Designing a nanobody against a RelE/ParE family toxin

How can a binder cover an oily patch while also satisfying the charges around it? That is the problem posed by this type II toxin-antitoxin system RelE/ParE family toxin from Phenylobacterium. The site combines helices, where nonpolar side chains lie among acidic and basic ones, with a mostly charged strand.

Target sequence: MSWEVRRTRRAEADLVDIWIYIAADSPAAAERVILKLEAAEGRLAEFPEMAPLREDLLPGVRAWAVGDYLIFYRVEPDAVEILRILHGARDLDDLIGG

Starting nanobody: QVQLVESGGGLVQAGGSLRLSCAASGRTFNIILMGWFRQAPGKERDIVAAIMNFDGNTYYADSVKGRFTISRDNAKNTVYLQMNSLKPEDTAVYYCNALETFRGPGRLGGSWGQGTQVTVSS

Folding the sequences together gives this model.
């Protein structure tokens, strides 16, 4: 049985930012990126420990690359909790400061 | 799935105002953003304005900043676009959009209304 996917409010804001940024040029491209990210979240729920730990960034946080994006998440007893979805490593201060 | 119904479009003289409404129904608890796009003849759809459901943060295209205001009535699951100081360049079909984040029988990425025509005459 797969784990539940939960997103923090910050991760939802990250998805909204990605949607708006891409959809300003191409709504079709934005849909494809959002679907790819959500498919990746589903895979993380199936295999919660498949991504390596990044304890150099935050305790217990794992990071998984999807194209130009990184999904940061934590494994909870019954869920994967998506903490952030960031473009490359350029927004690491938001993750650490958050 | 979410169903979106736009209203409030019409014909208006330059300098005038219109208020668009978009009512959402169905499985609305998965909506994280509602917004407006527009499509002028022969052009791609462009974003106009958007509002996040949880914190009410807003986004505006540069071309509409200061003239358009997006707002939300949470009790009615309805988003409004107040369009002031309208210009002929604002002539387009305006589409409501809702971004959903959990899978159901429909697609992720967005639900779209059928559109409402806004025509601004000089």
């Amino acid at each position: 049985m797969s784990w539940e996917v939960r997103r923090t409010r910050r991760a939802e804001a990250d998805l909204v930012d990605i949607w708006i940024y891409i959809a300003a040029d191409s709504p079709a491209a934005a849909e494809r990126v959002i679907l790819k990210l959500e498919a990746a979240e589903g895979r993380l729920a199936e295999f919660p420990e498949m991504a390596p730990l990044r304890e150099d960034l935050l305790p217990g946080v794992r990071a998984w690359a999807v194209g130009d994006y990184l999904i940061f998440y934590r494994v909870e007893p019954d869920a994967v909790e998506i903490l952030r979805i960031l473009h490359g490593a350029r927004d690491l201060d938001d993750l650490i400061g958050g | 799935q979410v169903q979106l119904v736009e209203s409030g479009g019409g014909l208006v003289q330059a300098g005038g105002s219109l208020r668009l409404s978009c009512a959402a129904s169905g499985r609305t608890f998965n909506i994280i953003l509602m917004g407006w796009f527009r499509q002028a003849p022969g052009k791609e759809r462009d974003i106009v304005a958007a509002i996040m459901n949880f914190d009410g943060n807003t986004y505006y295209a540069d071309s509409v900043k200061g003239r358009f205001t997006i707002s939300r009535d949470n009790a009615k699951n309805t988003v409004y676009l107040q369009m002031n100081s309208l210009k002929p360049e604002d002539t387009a079909v305006y589409y409501c959009n809702a971004l959903e984040t959990f899978r159901g029988p429909g697609r992720l990425g967005g639900s779209w209304g059928q559109g409402t025509q806004v025509t601004v005459s000089s």

All structures and binding effects described here come from computation, and none has been measured. Residues are numbered sequentially along each chain, without an antibody numbering scheme. Every mutation is in the nanobody, and each mutant is compared with the baseline, the best design up to that point.

1. Tyr59 in CDR2 rests against the target's Ile20. What happens when we mutate Tyr59 to Arg? Prediction: affinity is about the same, and the baseline stays. The mutant cannot be placed reliably on the target, so we cannot say whether arginine replaces the ring's contact.

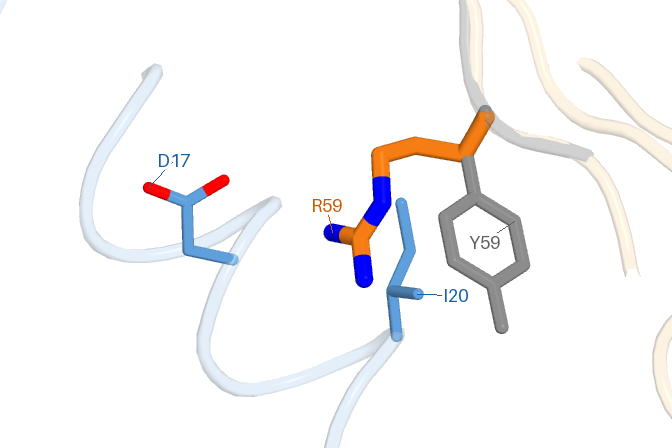
Tyr59 to Arg, overlaid on the earlier pose near Asp17 and Ile20, with the old side chain gray, the new one orange and target residues blue. Throughout, dashed lines are the polar contacts of just the one model drawn; the discussion ignores those that don't recur across predictions.

2. Gly110 in CDR3 only grazes the target's Glu31. How does Gly110 to Arg fare? Prediction: the mutant is expected to bind more weakly and is set aside. Its pose is uncertain, but arginine may be too bulky here, even with an opposite charge nearby.

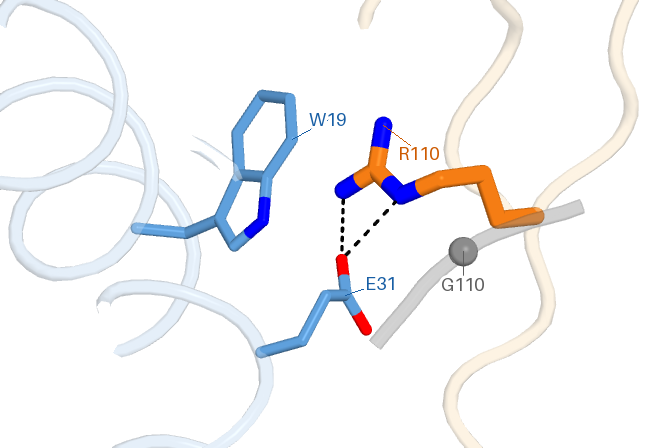
Gly110 to Arg, with the target's Trp19 and Glu31.

3. Phe102 in CDR3 brushes the target's Val5, Arg7 and Glu38. Does Phe102 to Met make a difference? Prediction: computed affinity hardly moves, so phenylalanine stays. No dependable pose emerges, though the result suggests that such light contact does not require a ring.

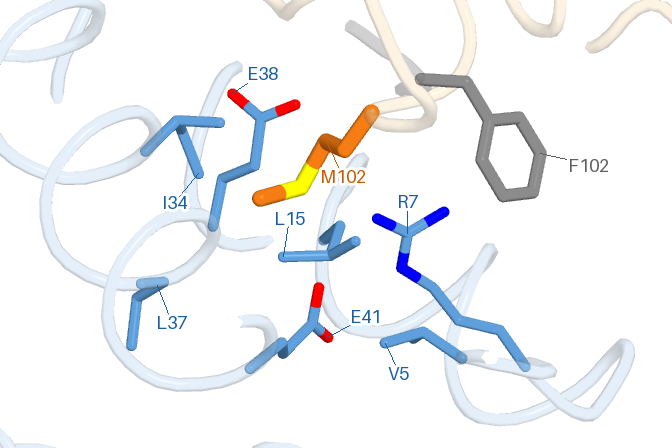
Phe102 to Met, among target residues including Val5, Arg7 and Glu38.

4. Leu99 in CDR3 lies against the target's Trp19. What follows from Leu99 to Val? Prediction: the mutation is predicted to impair binding, and leucine is retained. The mutant's placement is unclear; the shorter valine may fail to reach the tryptophan ring.

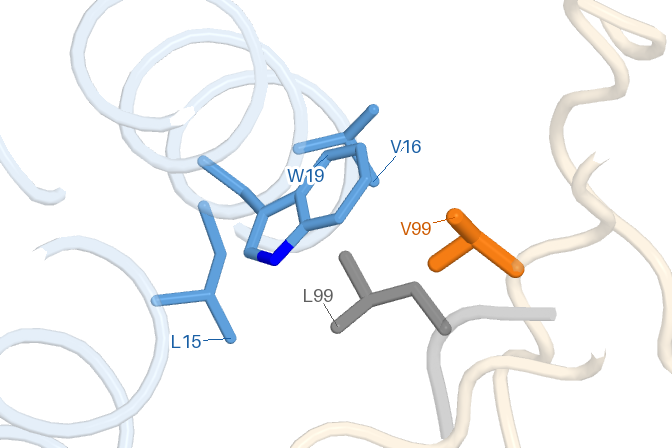
Leu99 to Val, with the target's Leu15, Val16 and Trp19.

5. Met52 in CDR2 contacts Ala13 and Val16 on a target helix. What does Met52 to Lys do? Prediction: predicted affinity is higher, and this mutant becomes the baseline. Lys52 keeps the Val16 contact, gives up Ala13 and forms a salt bridge with the target's Asp17. Lysine probably suits this border because its carbon chain covers nonpolar surface while its charged tip reaches the acid.

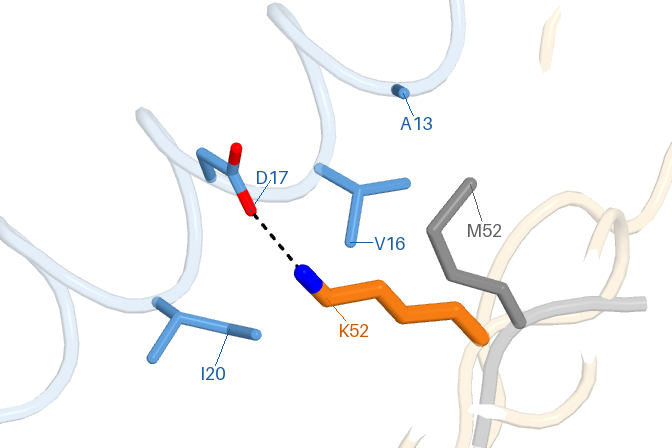
Met52 to Lys, with the target's Ala13, Val16, Asp17 and Ile20.

6. Next door, Asn53 makes no lasting contact with the target. Does Asn53 to Gly matter? Prediction: modelled binding is essentially unchanged, and the mutation is not kept. Glycine also stays clear of the target, so there is presumably little to gain or lose.

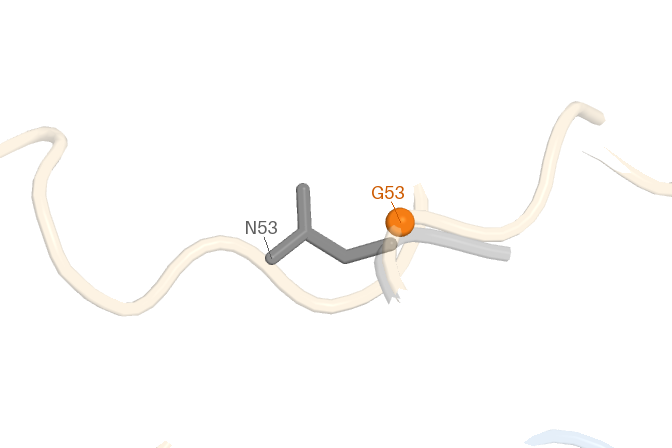
Asn53 to Gly, with no target residue close enough to draw.

7. Gly104 in CDR3 has no consistent partner on the target. What about Gly104 to Asn? Prediction: the mutant is expected to bind about as tightly as the baseline, which stands. Asn104 just skims Glu4 on the target's strand, apparently too lightly to count.

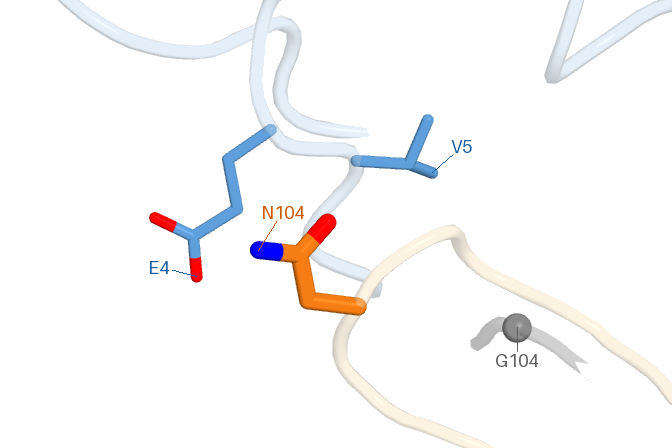
Gly104 to Asn near the target's Glu4 and Val5, with the old binder overlaid on the new pose.

8. Thr101 in CDR3 hydrogen-bonds to the target's Arg7 in the starting design, but in the current baseline it only grazes Arg7 and Glu12. What is the effect of Thr101 to Ser? Prediction: the mutant is predicted to bind more tightly and takes over as the baseline. Ser101 hydrogen-bonds to both residues and nestles against Glu12. Elsewhere in the loop, the Phe102 backbone bonds to target Arg7, Gly104 makes a backbone-to-backbone hydrogen bond with target Val5, and Leu108 meets Arg7. Losing the methyl group may let the hydroxyl, and the loop with it, settle against the strand.

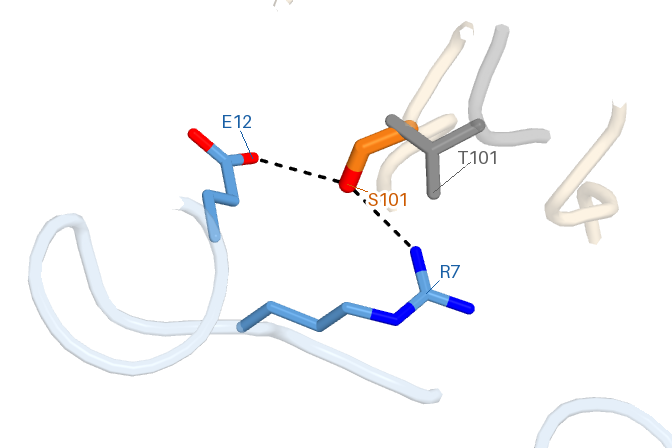
Thr101 to Ser, with the target's Arg7 and Glu12.

9. Leu108 in CDR3 now touches the target's Arg7, Leu15, Ile34 and Glu38, and its backbone hydrogen-bonds to Glu38. How does Leu108 to Pro compare? Prediction: predicted affinity is lower, so leucine stays. Pro108 contacts the target's Leu35 instead, and the hydrogen bonds from Ser101 to target Arg7 and from Gly104 to target Val5 disappear. Proline lacks leucine's reach and a backbone NH, and it probably reshapes the loop.

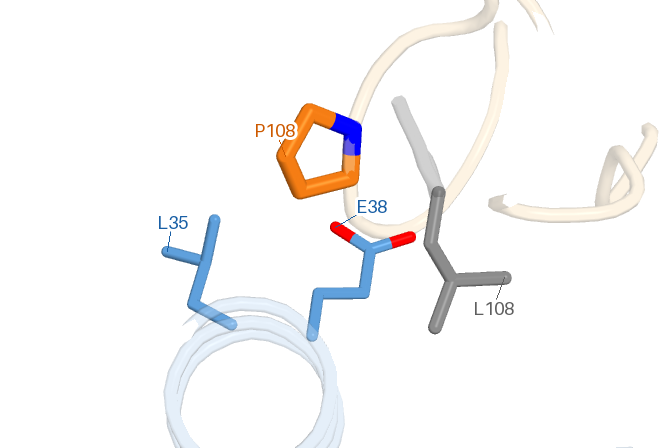
Leu108 to Pro near the target's Leu35 and Glu38, with the old binder overlaid on the new pose.

10. Tyr59 still sits against the target's Ile20. What happens with Tyr59 to Lys? Prediction: computed affinity is far lower, and the mutant is discarded. There is no trustworthy pose to explain why. Arginine was tolerated on an earlier baseline, so positive charge alone is an inadequate explanation. Perhaps arginine's flat end imitates a ring better, or the Lys52 now present makes another cation unwelcome.

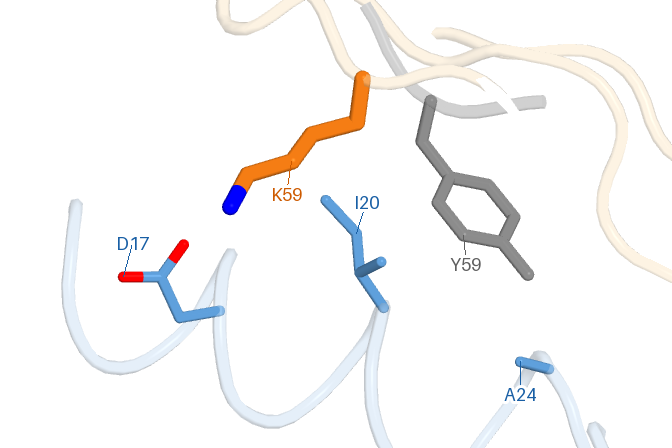
Tyr59 to Lys, with the target's Asp17, Ile20 and Ala24.

11. Lys52 touches the target's Val16 and pairs with its Asp17. What comes of Lys52 to Tyr? Prediction: weaker binding is expected, and lysine remains. Tyr52 contacts Val16 and Ile20 of the target and hydrogen-bonds to Asp17. Since lysine outperforms both methionine and tyrosine, the charge pair seems worth more here than extra nonpolar contact.

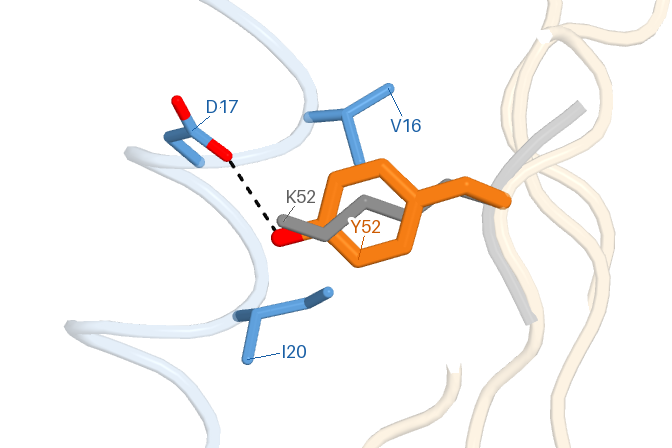
Lys52 to Tyr, with the target's Val16, Asp17 and Ile20.

12. In this baseline, Gly110 has no persistent contact with the target. What does Gly110 to Ala bring? Prediction: the mutation is predicted to improve binding and is carried forward. The new methyl group rests on the target's Trp19, and Leu99 gains contact with the target's Ile34. Taken with the arginine result, this suggests a small gap that a methyl fills and a long, charged side chain does not fit.

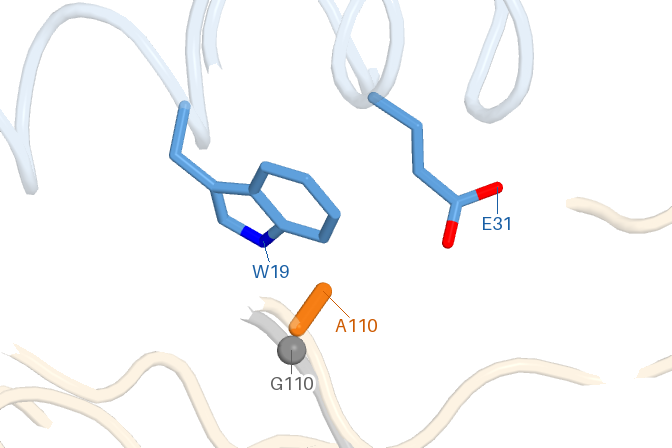
Gly110 to Ala, with the target's Trp19 and Glu31.

13. Leu99 now lies among the target's Val16, Trp19 and Ile34. How does Leu99 to Lys perform? Prediction: the mutant is predicted to bind far more weakly and is dropped. Lys99 still touches Trp19 and forms a salt bridge with target Glu31, but leaves Val16 and Ile34. The nanobody's Phe37, Ala50 and Asn97 also lose their respective links to target Ala23, Ile20 and Trp19. A salt bridge apparently cannot repay disruption of the nonpolar core.

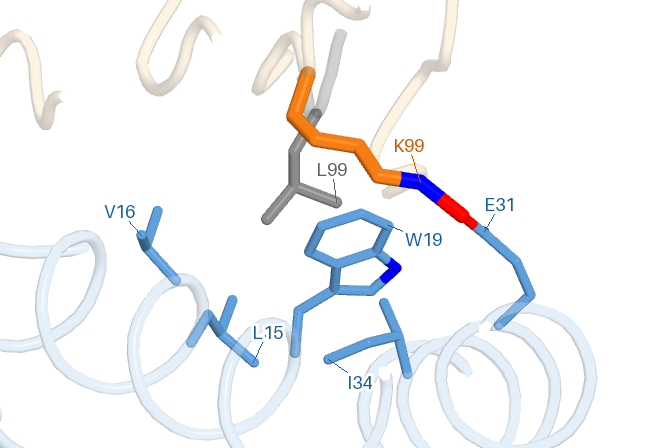
Leu99 to Lys, with the target's Leu15, Val16, Trp19, Glu31 and Ile34.

14. With Ala110 in place, Leu108 contacts the target's Leu15, Ile34 and Glu38. What does Leu108 to Pro do in this setting? Prediction: modelled affinity is again lower, and the baseline holds. Proline scarcely reaches the target's Leu35. The nanobody's Ile32 loses target Glu12, and Asn97 parts from target Trp19, which suggests that the disturbance spreads across the interface.

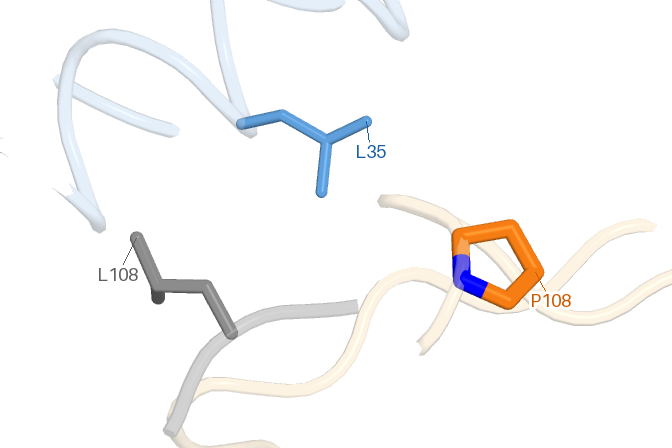
Leu108 to Pro near the target's Leu35, with the old binder overlaid on the new pose.

15. Starting from the same contacts with target Leu15, Ile34 and Glu38, what about Leu108 to Ser? Prediction: this is predicted to impair binding, so leucine is kept. Ser108 meets the target's Leu35, and Ala110 picks up target Glu31, but the nanobody's Ile32, Ala50 and Leu99 lose target Glu12, Ile20 and Ile34 respectively. Serine has an ordinary backbone, so the likely problem it shares with proline is the missing leucine side chain.

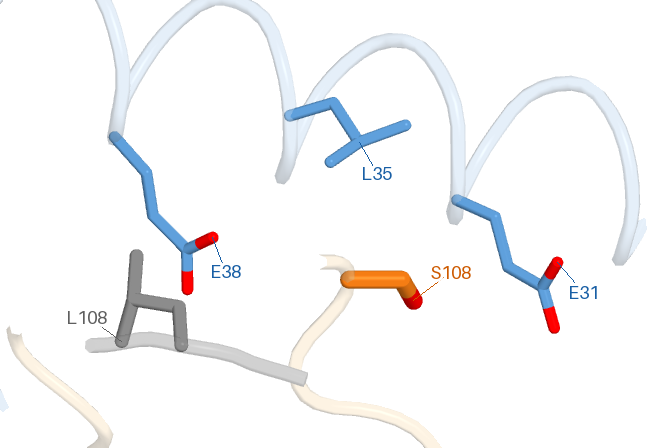
Leu108 to Ser near the target's Glu31, Leu35 and Glu38, with the old binder overlaid on the new pose.

16. Asn97 in CDR3 both rests against the target's Trp19 and hydrogen-bonds to it. What is the result of Asn97 to Ile? Prediction: predicted affinity is much lower, and asparagine stays. Ile97 touches the ring but cannot make the hydrogen bond. Also lost are the links from Ala50, Leu99 and Ser101 to target Ile20, Ile34 and Arg7 respectively. Tryptophan's ring carries an NH, and satisfying it may help hold the nanobody in register.

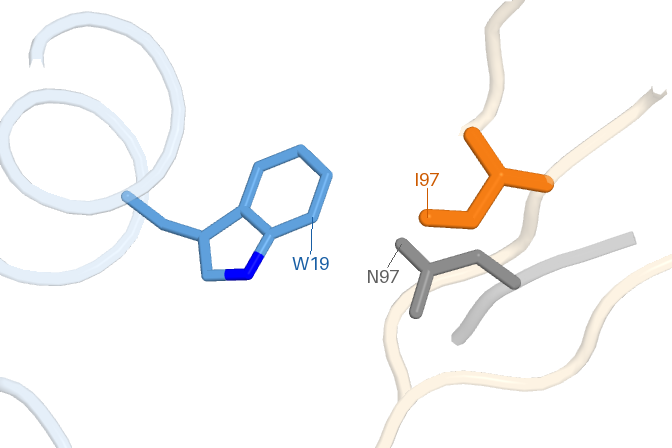
Asn97 to Ile, with the target's Trp19.

The best design overall combines Met52 to Lys, Thr101 to Ser and Gly110 to Ala. It is predicted to bind far more tightly than the starting nanobody, although confidence in its modelled interface is only moderate.

Final nanobody: QVQLVESGGGLVQAGGSLRLSCAASGRTFNIILMGWFRQAPGKERDIVAAIKNFDGNTYYADSVKGRFTISRDNAKNTVYLQMNSLKPEDTAVYYCNALESFRGPGRLGASWGQGTQVTVSS

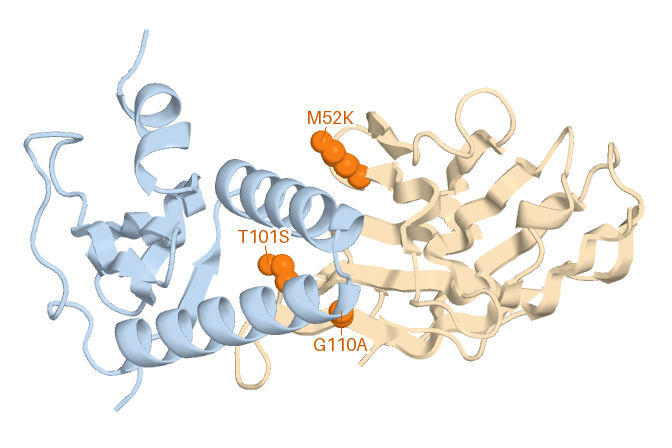
The final complex, with the target pale blue, the nanobody pale orange and the side chains that differ from the start as orange spheres.

What, then, does this target want? The predictions favor close nonpolar cover of its Val16, Trp19, Ile20 and Ile34. On the nanobody, that means leucine at 99 and 108, a small alanine at 110 and tyrosine at 59, supported by Ile32, Leu33, Phe37 and Trp112, which were not varied. They also favor well-placed polar partners: asparagine at 97 for the target's Trp19, lysine at 52 for its Asp17, and serine at 101 for its Arg7 and Glu12. The substitutions tried at 53, 102 and 104 matter little.

The predictions argue against shortening either leucine, putting proline at 108, removing the hydrogen bond at 97, or placing lysine at 59 or 99 or arginine at 110. A new charge pair is favored at the edge of the oily patch, where it leaves the core packing intact.